Designing an antibody Fv against a bacterial LysR-type helix-turn-helix domain

How can an antibody cover a largely helical surface on which greasy side chains lie close to charged ones? It must shield the hydrocarbon from water while giving any polar group it buries a new partner. The target posing this problem is a bacterial HTH lysR-type domain-containing protein.

Target sequence: MLDFRMETFLTVCNDMNFTHAAEHLNLTQPAVSQHIKHLEKTYGTELFIRDKKKLRLTPAGEILRSALETMRNDENTLKNECRRV

Starting Fv: VH: QVQLVQSGGEVKKPGASVKVSCKASGYTFTAFAISWVRQAPGQGLEWMGWIITFIDLTKYAQKVQGRVSMTIDTHTSTANMELRSLRSDDTAVYYCAKEALGDGSDNPEVKEDVWGQGTTVTVSS VL: DVVMTQSPLSLPVTLGQPASISCRSSQSLVNSFGNTLLSWFQQRPGQSPRRLIYKASDRASGVPDRFSGSGSGTDFTLKISRVEAEDVGVYYCMQTFRTPFTFGGGTKVEIK

Here is the predicted structure of the unmutated complex.
């Protein structure tokens, strides 16, 4: 199960824009930024690079996105199996 | 340059444990994942699990769940895989690999594929 | 588990000729970002595996352009445009869409 900050991270990955992600999540942009900073502090590595108006993932950010997507796909498979029962 | 160097081969009896180490060099160890893959003699490849170094997140294949532990030592840039309660069908070459998790990206560093040389584990009475 | 089915099991090829290897998955490998999570690996005799292709069609670093991948959804193909002696070995497809990650059974390419 994904932590709410992990959901924020995935939403930013989808939009590549903190403001758009905030709108999607019904949060303020500072709250989204705070969630990402918390993850970066916790793991001791940056997940995003800001390059003038462009947002990109770091190598660690790409790895985390892939891992969380895999975990989401695992969860979705479980839901589908339960629905068939 | 970029290398994963594994510990030497081992011969074990059924019921014992084995620990295979995998030392990384030449890349940012804490920014990537390590996968473990094994290959029984004359057989194909079997994924055993992975560990994401910077958050110590692990996933194991169901077949080895409960018998395997994957750990990281960031000070020595070393990944370890321990397999317990060994059986004869655990005889295989065990590989560690630096993994971009298959999602792929345009980042050249993430695209770089690196495998250890393999560690032969033989389980026999 | 996602089942990966490769064909053929064995592929004898004449040097300089093309080779084609098929892989089929039991479910779609396309994730929510639109990426197809299928890789191809090469294992030369006595060596560790080496990734050739990721995302179904993207060549890994240092892989010659005679290797190409194609396909989407559930049907995938690895092609070698002109087989060289160093291409002898076993080729595997692998999905990383969901755990456990699974490999195809392998295709042994050899020079006839």

The structures and binding effects described here are computed, and none is measured. Residues are numbered sequentially along each chain, not by an antibody scheme, and binder residues are marked VH or VL. At the start, VH covers the hydrophobic region around target I63, while VL meets the polar stretch around target E69, N73 and D74. Each variant is compared with the parent sequence, the best design up to that point.

1. What do VL F97N and R98N, neighbors in CDR-L3, do together? Computed binding is about unchanged, and the parent sequence stays. VL N97 keeps the backbone hydrogen bond to target N73 and replaces ring packing with side-chain hydrogen bonding. VL N98 trades arginine's packing on target T77 for hydrogen bonds to D74, T77 and the N73 backbone. The new bonds may only repay the lost packing and the cost of shedding water.

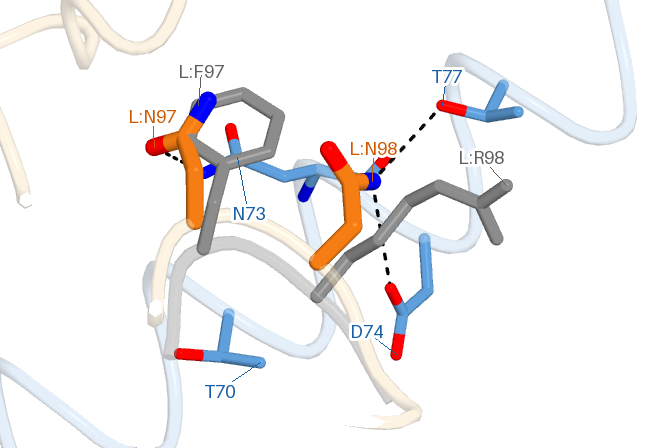
VL F97N and R98N beside target T70, N73, D74 and T77, with old side chains gray, new ones orange and target residues blue. Throughout, dashed lines are the polar contacts of just the one model drawn; only those that persist from model to model count as bonds in the text.

2. How does the Fv fare with VL N31Y and F97K? It is a far poorer predicted binder, and both edits are dropped. In the parent, VL N31 grazes target E69 and VL F97 lies against target N73. The variant cannot be placed reliably on the target, so neither the added bulk nor the added charge can be singled out.

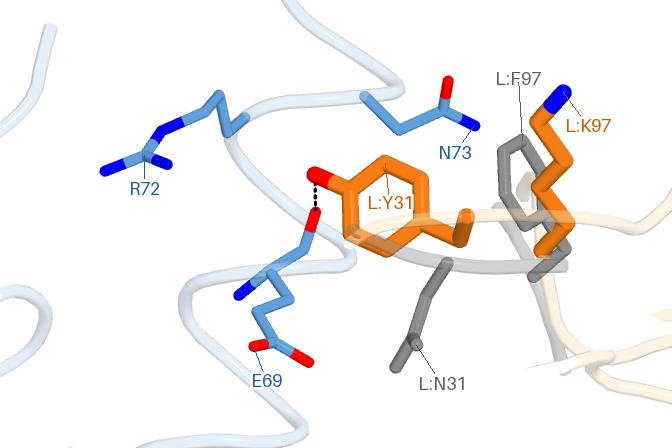
VL F97K and N31Y with target E69, R72 and N73.

3. What follows from VH D106V in CDR-H3 and VL F33Y in CDR-L1? Computed binding goes up, and this becomes the parent sequence. VH D106 has no lasting contact, whereas valine rests against target R56. VL Y33 keeps the ring's packing on target R65 and E69, gives up C13 and hydrogen-bonds to N14. VH N107 also gains a bond to the target L57 backbone. Removing an acid from a loop near target E62 may help, as may the new hydroxyl.

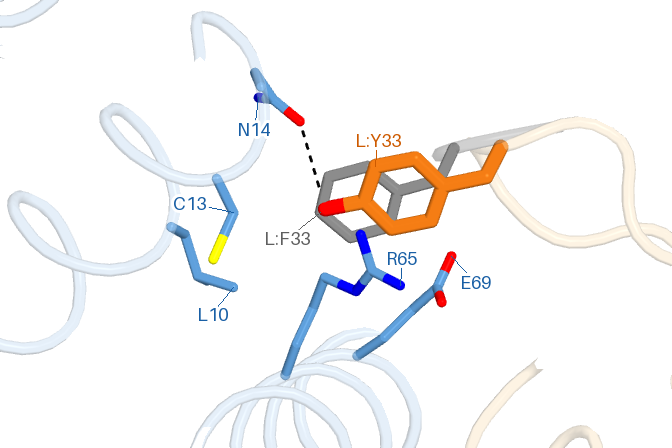
VL F33Y among target L10, C13, N14, R65 and E69.

4. What is the effect of pairing VH L101Y with VL F101Q? The predicted effect is negative, so the parent sequence stands. VH L101 makes a backbone hydrogen bond to target S66, which tyrosine only brushes. VL Q101 loses phenylalanine's packing on target T70. The larger ring may fit poorly against the helix, and glutamine may leave the threonine methyl group uncovered.

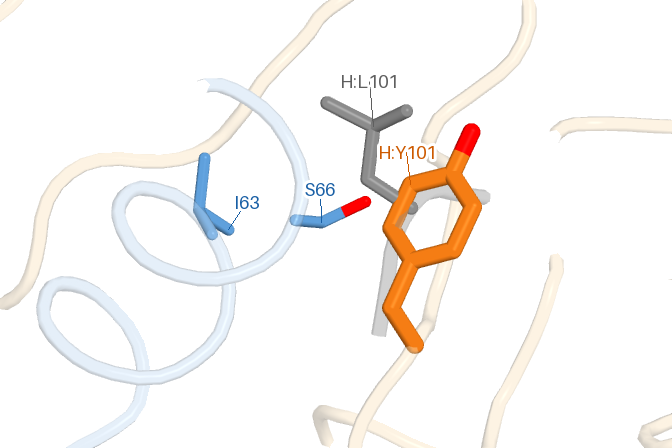
VH L101Y next to target I63 and S66.

5. Where do VH I55R and S105D take the design? Computed binding goes down, and neither edit is kept. VH R55 packs against target Y43 as isoleucine does and adds a hydrogen bond to it. VH D105 loses serine's faint contact with target E62. Repulsion between the acids is plausible, as is a penalty for bringing arginine toward a hydrophobic patch.

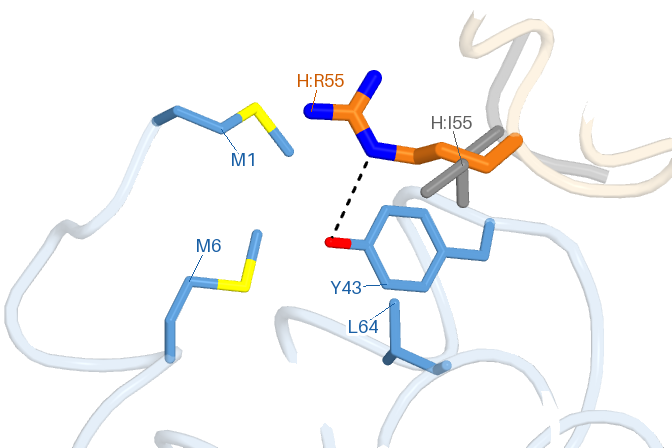
VH I55R with target M1, M6, Y43 and L64.

6. What happens when VH F54T, VH L101I and VL N31D are combined? The variant is a poorer predicted binder and is set aside. VH F54 nestles among target T45, A60, I63 and L64, whereas threonine merely grazes Y43. VH I101 packs on target I63 and S66 in place of a backbone bond. VL D31 loses asparagine's hydrogen bond to target E69, now a like charge. The vacated hydrophobic patch is a likely cost, though not an isolated one.

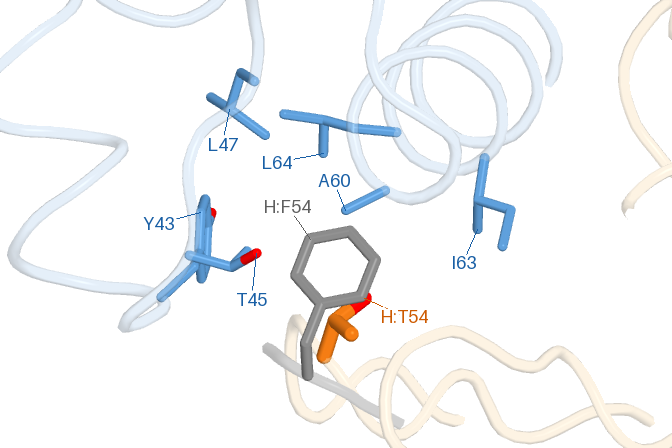
VH F54T amid target Y43, T45, L47, A60, I63 and L64.

7. How do VH I55H, VH E109I and VL T99K affect the design? Computed binding goes down sharply, and the parent sequence remains. In the parent, VH I55 contacts target Y43, VH E109 contacts P59, and VL T99 hydrogen-bonds to D74 through both backbone and side chain. No trustworthy arrangement emerges for the variant, leaving the cause open. Offering lysine to an aspartate evidently does not guarantee a gain.

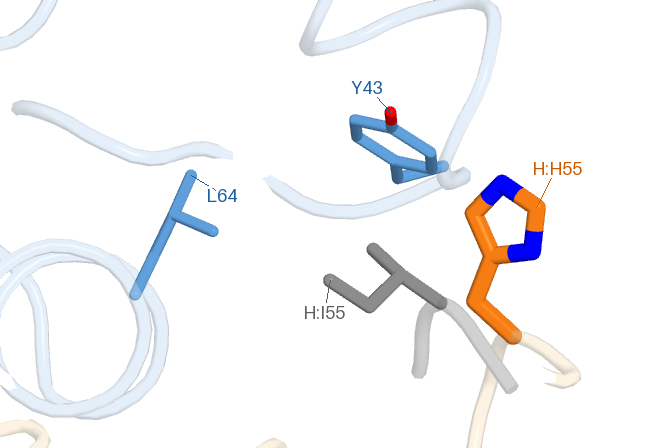
VH I55H near target Y43 and L64, with the variant laid onto the parent's pose.

8. What comes of two glycine edits, VH A33G and S105G? The result is a better predicted binder and the new parent sequence. VH G33 gives up a marginal contact with target I63, while VH G105 turns a glancing contact with E62 into a backbone hydrogen bond. VH I55 gains packing on target L64 and VH L101 on A67, although VH V106 leaves R56. Glycine's small size and flexibility may let the loops settle more favorably.

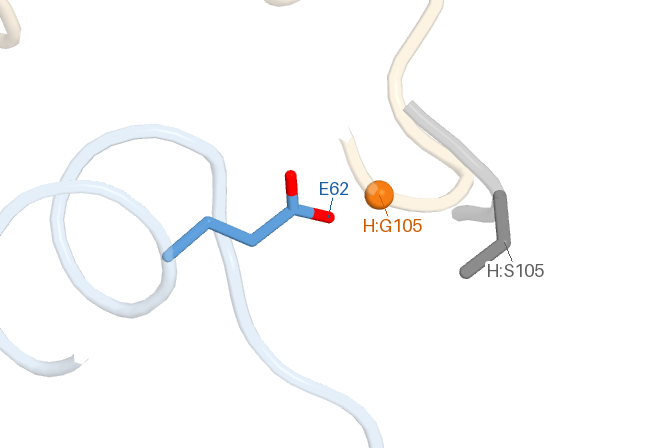
VH S105G beside target E62.

9. What do VL N31K and R98Y bring? The predicted effect is negative, and both are discarded. VL K31 grazes target N73 instead of E69, forming no salt bridge. VL Y98 keeps arginine's packing on target N73 but loses its packing and hydrogen bond with T77. The salt bridge from VH K59 to target D74 also disappears. Weaker attachment at this polar end of the site may explain the result.

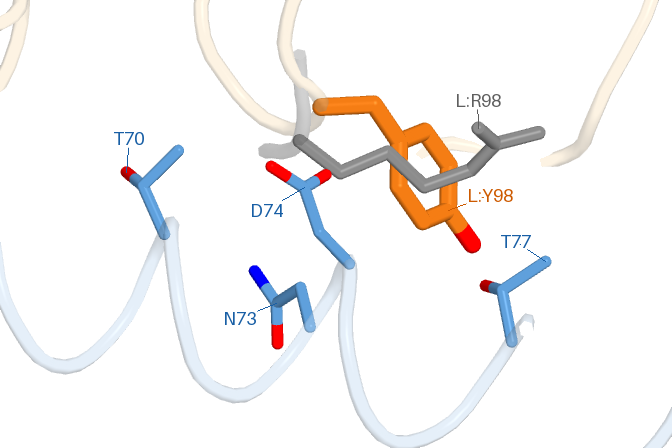
VL R98Y with target T70, N73, D74 and T77.

10. How does the combination of VH A31D, VH T53I and VL N35Y perform? Computed binding goes up, and all three edits enter the parent sequence. VH D31 retains alanine's packing on target A60 and adds a hydrogen bond to T45, whose hydroxyl suits a carboxylate. VH position 53 makes no lasting target contact before or after, and VL Y35 only brushes R65. The new bond is the most visible explanation, but indirect effects of the other edits remain possible.

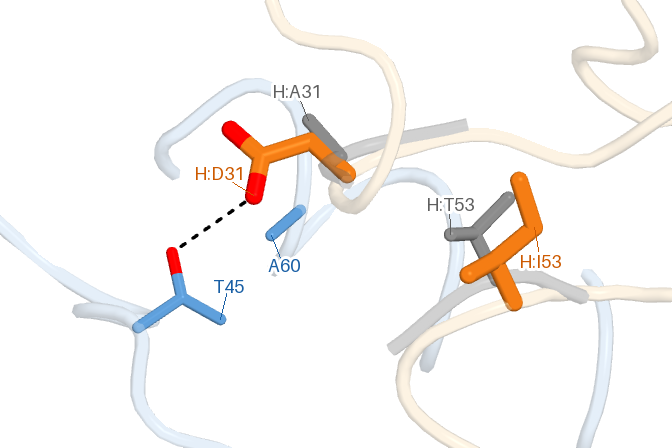
VH A31D and T53I with target T45 and A60.

11. What do the hydrophobic swaps VH F54L and V110I do? They give a poorer predicted binder and are not carried forward. VH L54 still reaches target Y43 and A60 but loses phenylalanine's contacts with T45, I63 and L64. VH I110 adds target I63 to valine's contacts with P59 and E62, while VH D31 loses its bond to T45. Together with variant 6, this suggests that the patch needs a broad ring.

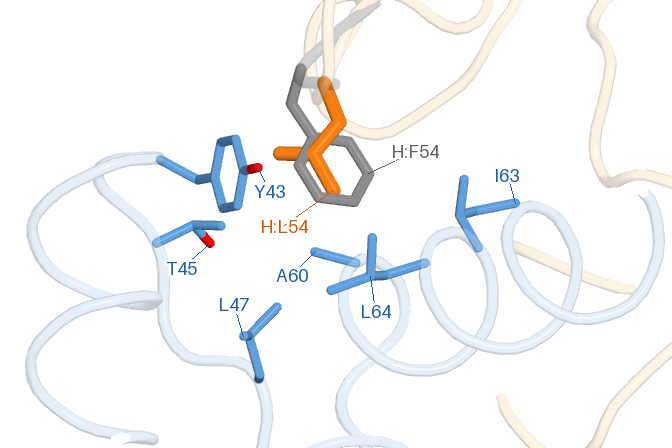
VH F54L against target Y43, T45, L47, A60, I63 and L64.

12. What is the outcome of VH D31E with VL T99L? Computed binding goes down, leaving the parent sequence in place. VH E31 has the same charge as aspartate, yet loses the hydrogen bond to target T45 and only skims the surface, perhaps because it is too long. VL L99 packs on target T70 instead of hydrogen-bonding to D74, and the VH K59 salt bridge goes too. That target acid appears to be left short of partners.

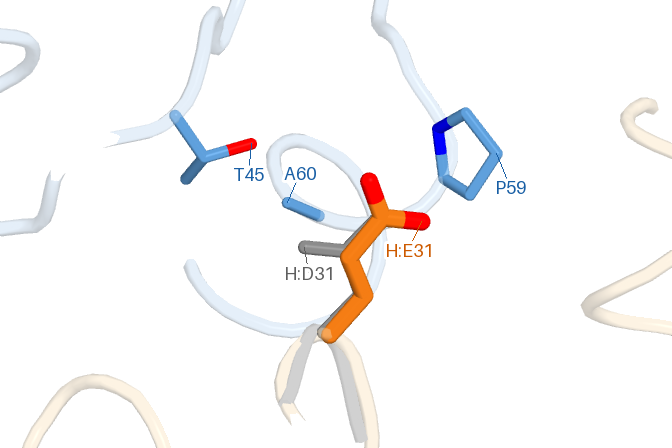
VH D31E near target T45, P59 and A60.

13. How does the design respond to VH V110Y and VL S32K? The predicted effect is strongly negative, and the edits are rejected. VH Y110 packs on target P59 and E62 as valine does, but VH N107 loses its bonds to E62 and the target L57 backbone. VL K32 gives up serine's hydrogen bonds to target E69 and R72 and puts a positive charge close to that arginine. Both repulsion and a disturbed CDR-H3 could contribute.

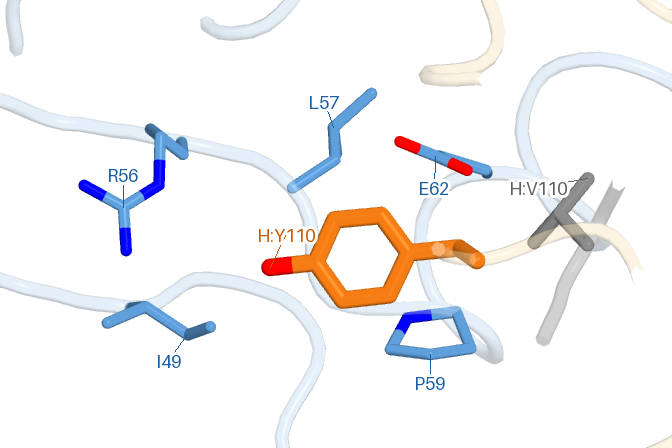
VH V110Y with target I49, R56, L57, P59 and E62.

14. What results from VH G105Q and VL F97M? This variant is a poorer predicted binder, so the parent sequence is retained. VH Q105 loses glycine's light contact with target E62, while VL M97 preserves both packing and the backbone bond at N73. Elsewhere, VH K59 parts from target D74 and VH L101 from A67. The local changes explain little, though a preference for glycine at VH 105 would fit variants 5 and 8.

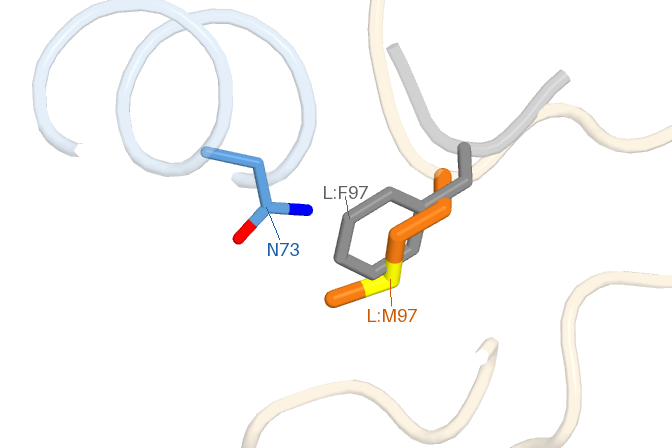
VL F97M beside target N73.

15. What about VH L57Q with VH L101I? The predicted effect is roughly neutral, and the parent sequence is unchanged. VH Q57 lies against target M71 as leucine does, and VH I101 keeps the packing on S66 and A67. Both positions seem to tolerate a similar-sized replacement, which points toward the other edits in variant 6 as the source of its decline.

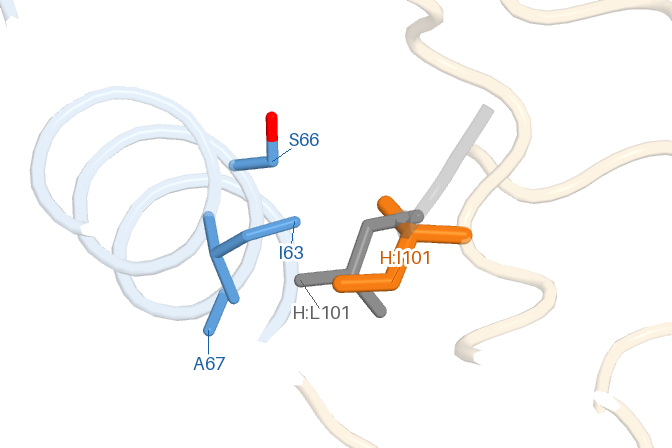
VH L101I with target I63, S66 and A67.

16. What do VH E99Y, VH N107L and VL S32Y do as a set? Computed binding goes down steeply, and none is adopted. VH Y99 turns a faint contact with target I63 into packing and hydrogen-bonds to S66. However, VH L107 offers only packing where asparagine bonds to target E62 and the L57 backbone. VL Y32 just grazes target N14 and R72, losing serine's bonds to E69 and R72. Variant 13 loses these same hydrogen bonds, suggesting that added packing cannot replace them.

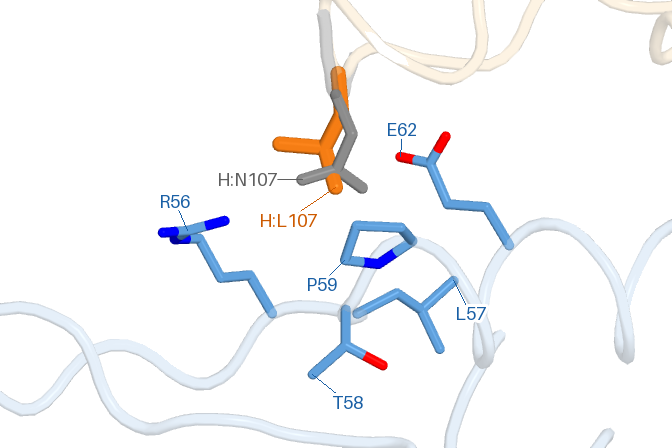
VH N107L alongside target R56, L57, T58, P59 and E62.

17. How do VH F32M and VL Y33W turn out? The Fv becomes a poorer predicted binder, and the parent sequence is kept. VH M32 maintains phenylalanine's packing on target I63. VL W33 stays on target E69 but exchanges R65 for N14. Meanwhile, VH D31 loses target T45 and A60, and VH F54 loses L64. Either edit may shift the Fv enough to loosen that region.

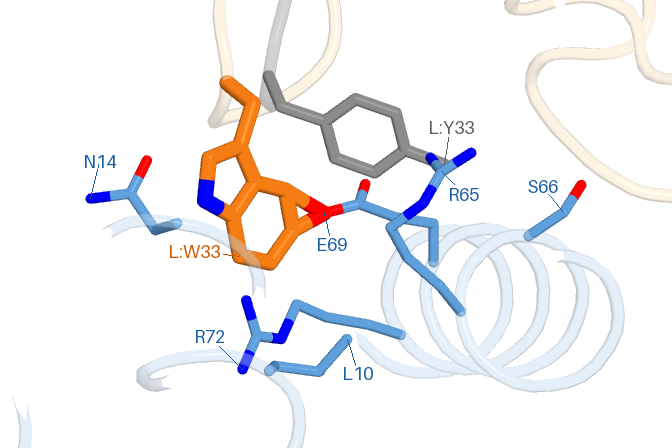
VL Y33W among target L10, N14, R65, S66, E69 and R72.

The best design overall is variant 10, which carries VH A31D, A33G, T53I, S105G and D106V with VL F33Y and N35Y. It is a far better predicted binder than the starting Fv, and its modelled interface is moderately confident.

Final Fv: VH: QVQLVQSGGEVKKPGASVKVSCKASGYTFTDFGISWVRQAPGQGLEWMGWIIIFIDLTKYAQKVQGRVSMTIDTHTSTANMELRSLRSDDTAVYYCAKEALGDGGVNPEVKEDVWGQGTTVTVSS VL: DVVMTQSPLSLPVTLGQPASISCRSSQSLVNSYGYTLLSWFQQRPGQSPRRLIYKASDRASGVPDRFSGSGSGTDFTLKISRVEAEDVGVYYCMQTFRTPFTFGGGTKVEIK

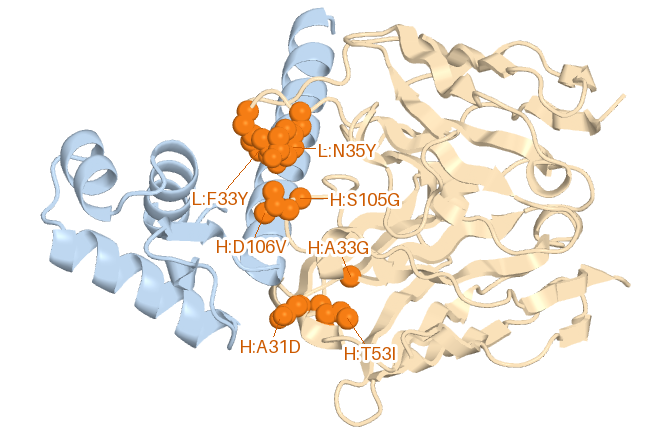
The whole final complex, with the target pale blue, the binder pale orange and side chains that differ from the start shown as orange spheres.

What does this target want from a binder? Because the edits come in groups, each positional preference is an inference. The predictions favor a broad aromatic ring at VH 54 over target Y43, T45, A60, I63 and L64, flanked by hydrophobic VH F32 and I55 and a short acid at VH 31 for target T45. In CDR-H3 they favor leucine or isoleucine at VH 101, glycine at 105, valine at 106 and 110, and asparagine at 107 to bond with target E62 and the L57 backbone.

On the polar side, the predictions favor small hydroxyl side chains: VL S32 for target E69 and R72, and VL T99 for target D74. VL Y33 covers target R65 and E69, VL F97 and R98 hold N73 and T77, and salt bridges join VH K59 to target D74 and VH D103 to R65. The changes to avoid are shrinking the ring at VH 54, replacing these short hydrogen-bonding residues with bulky or greasy ones, and placing a charge near a like charge on the target.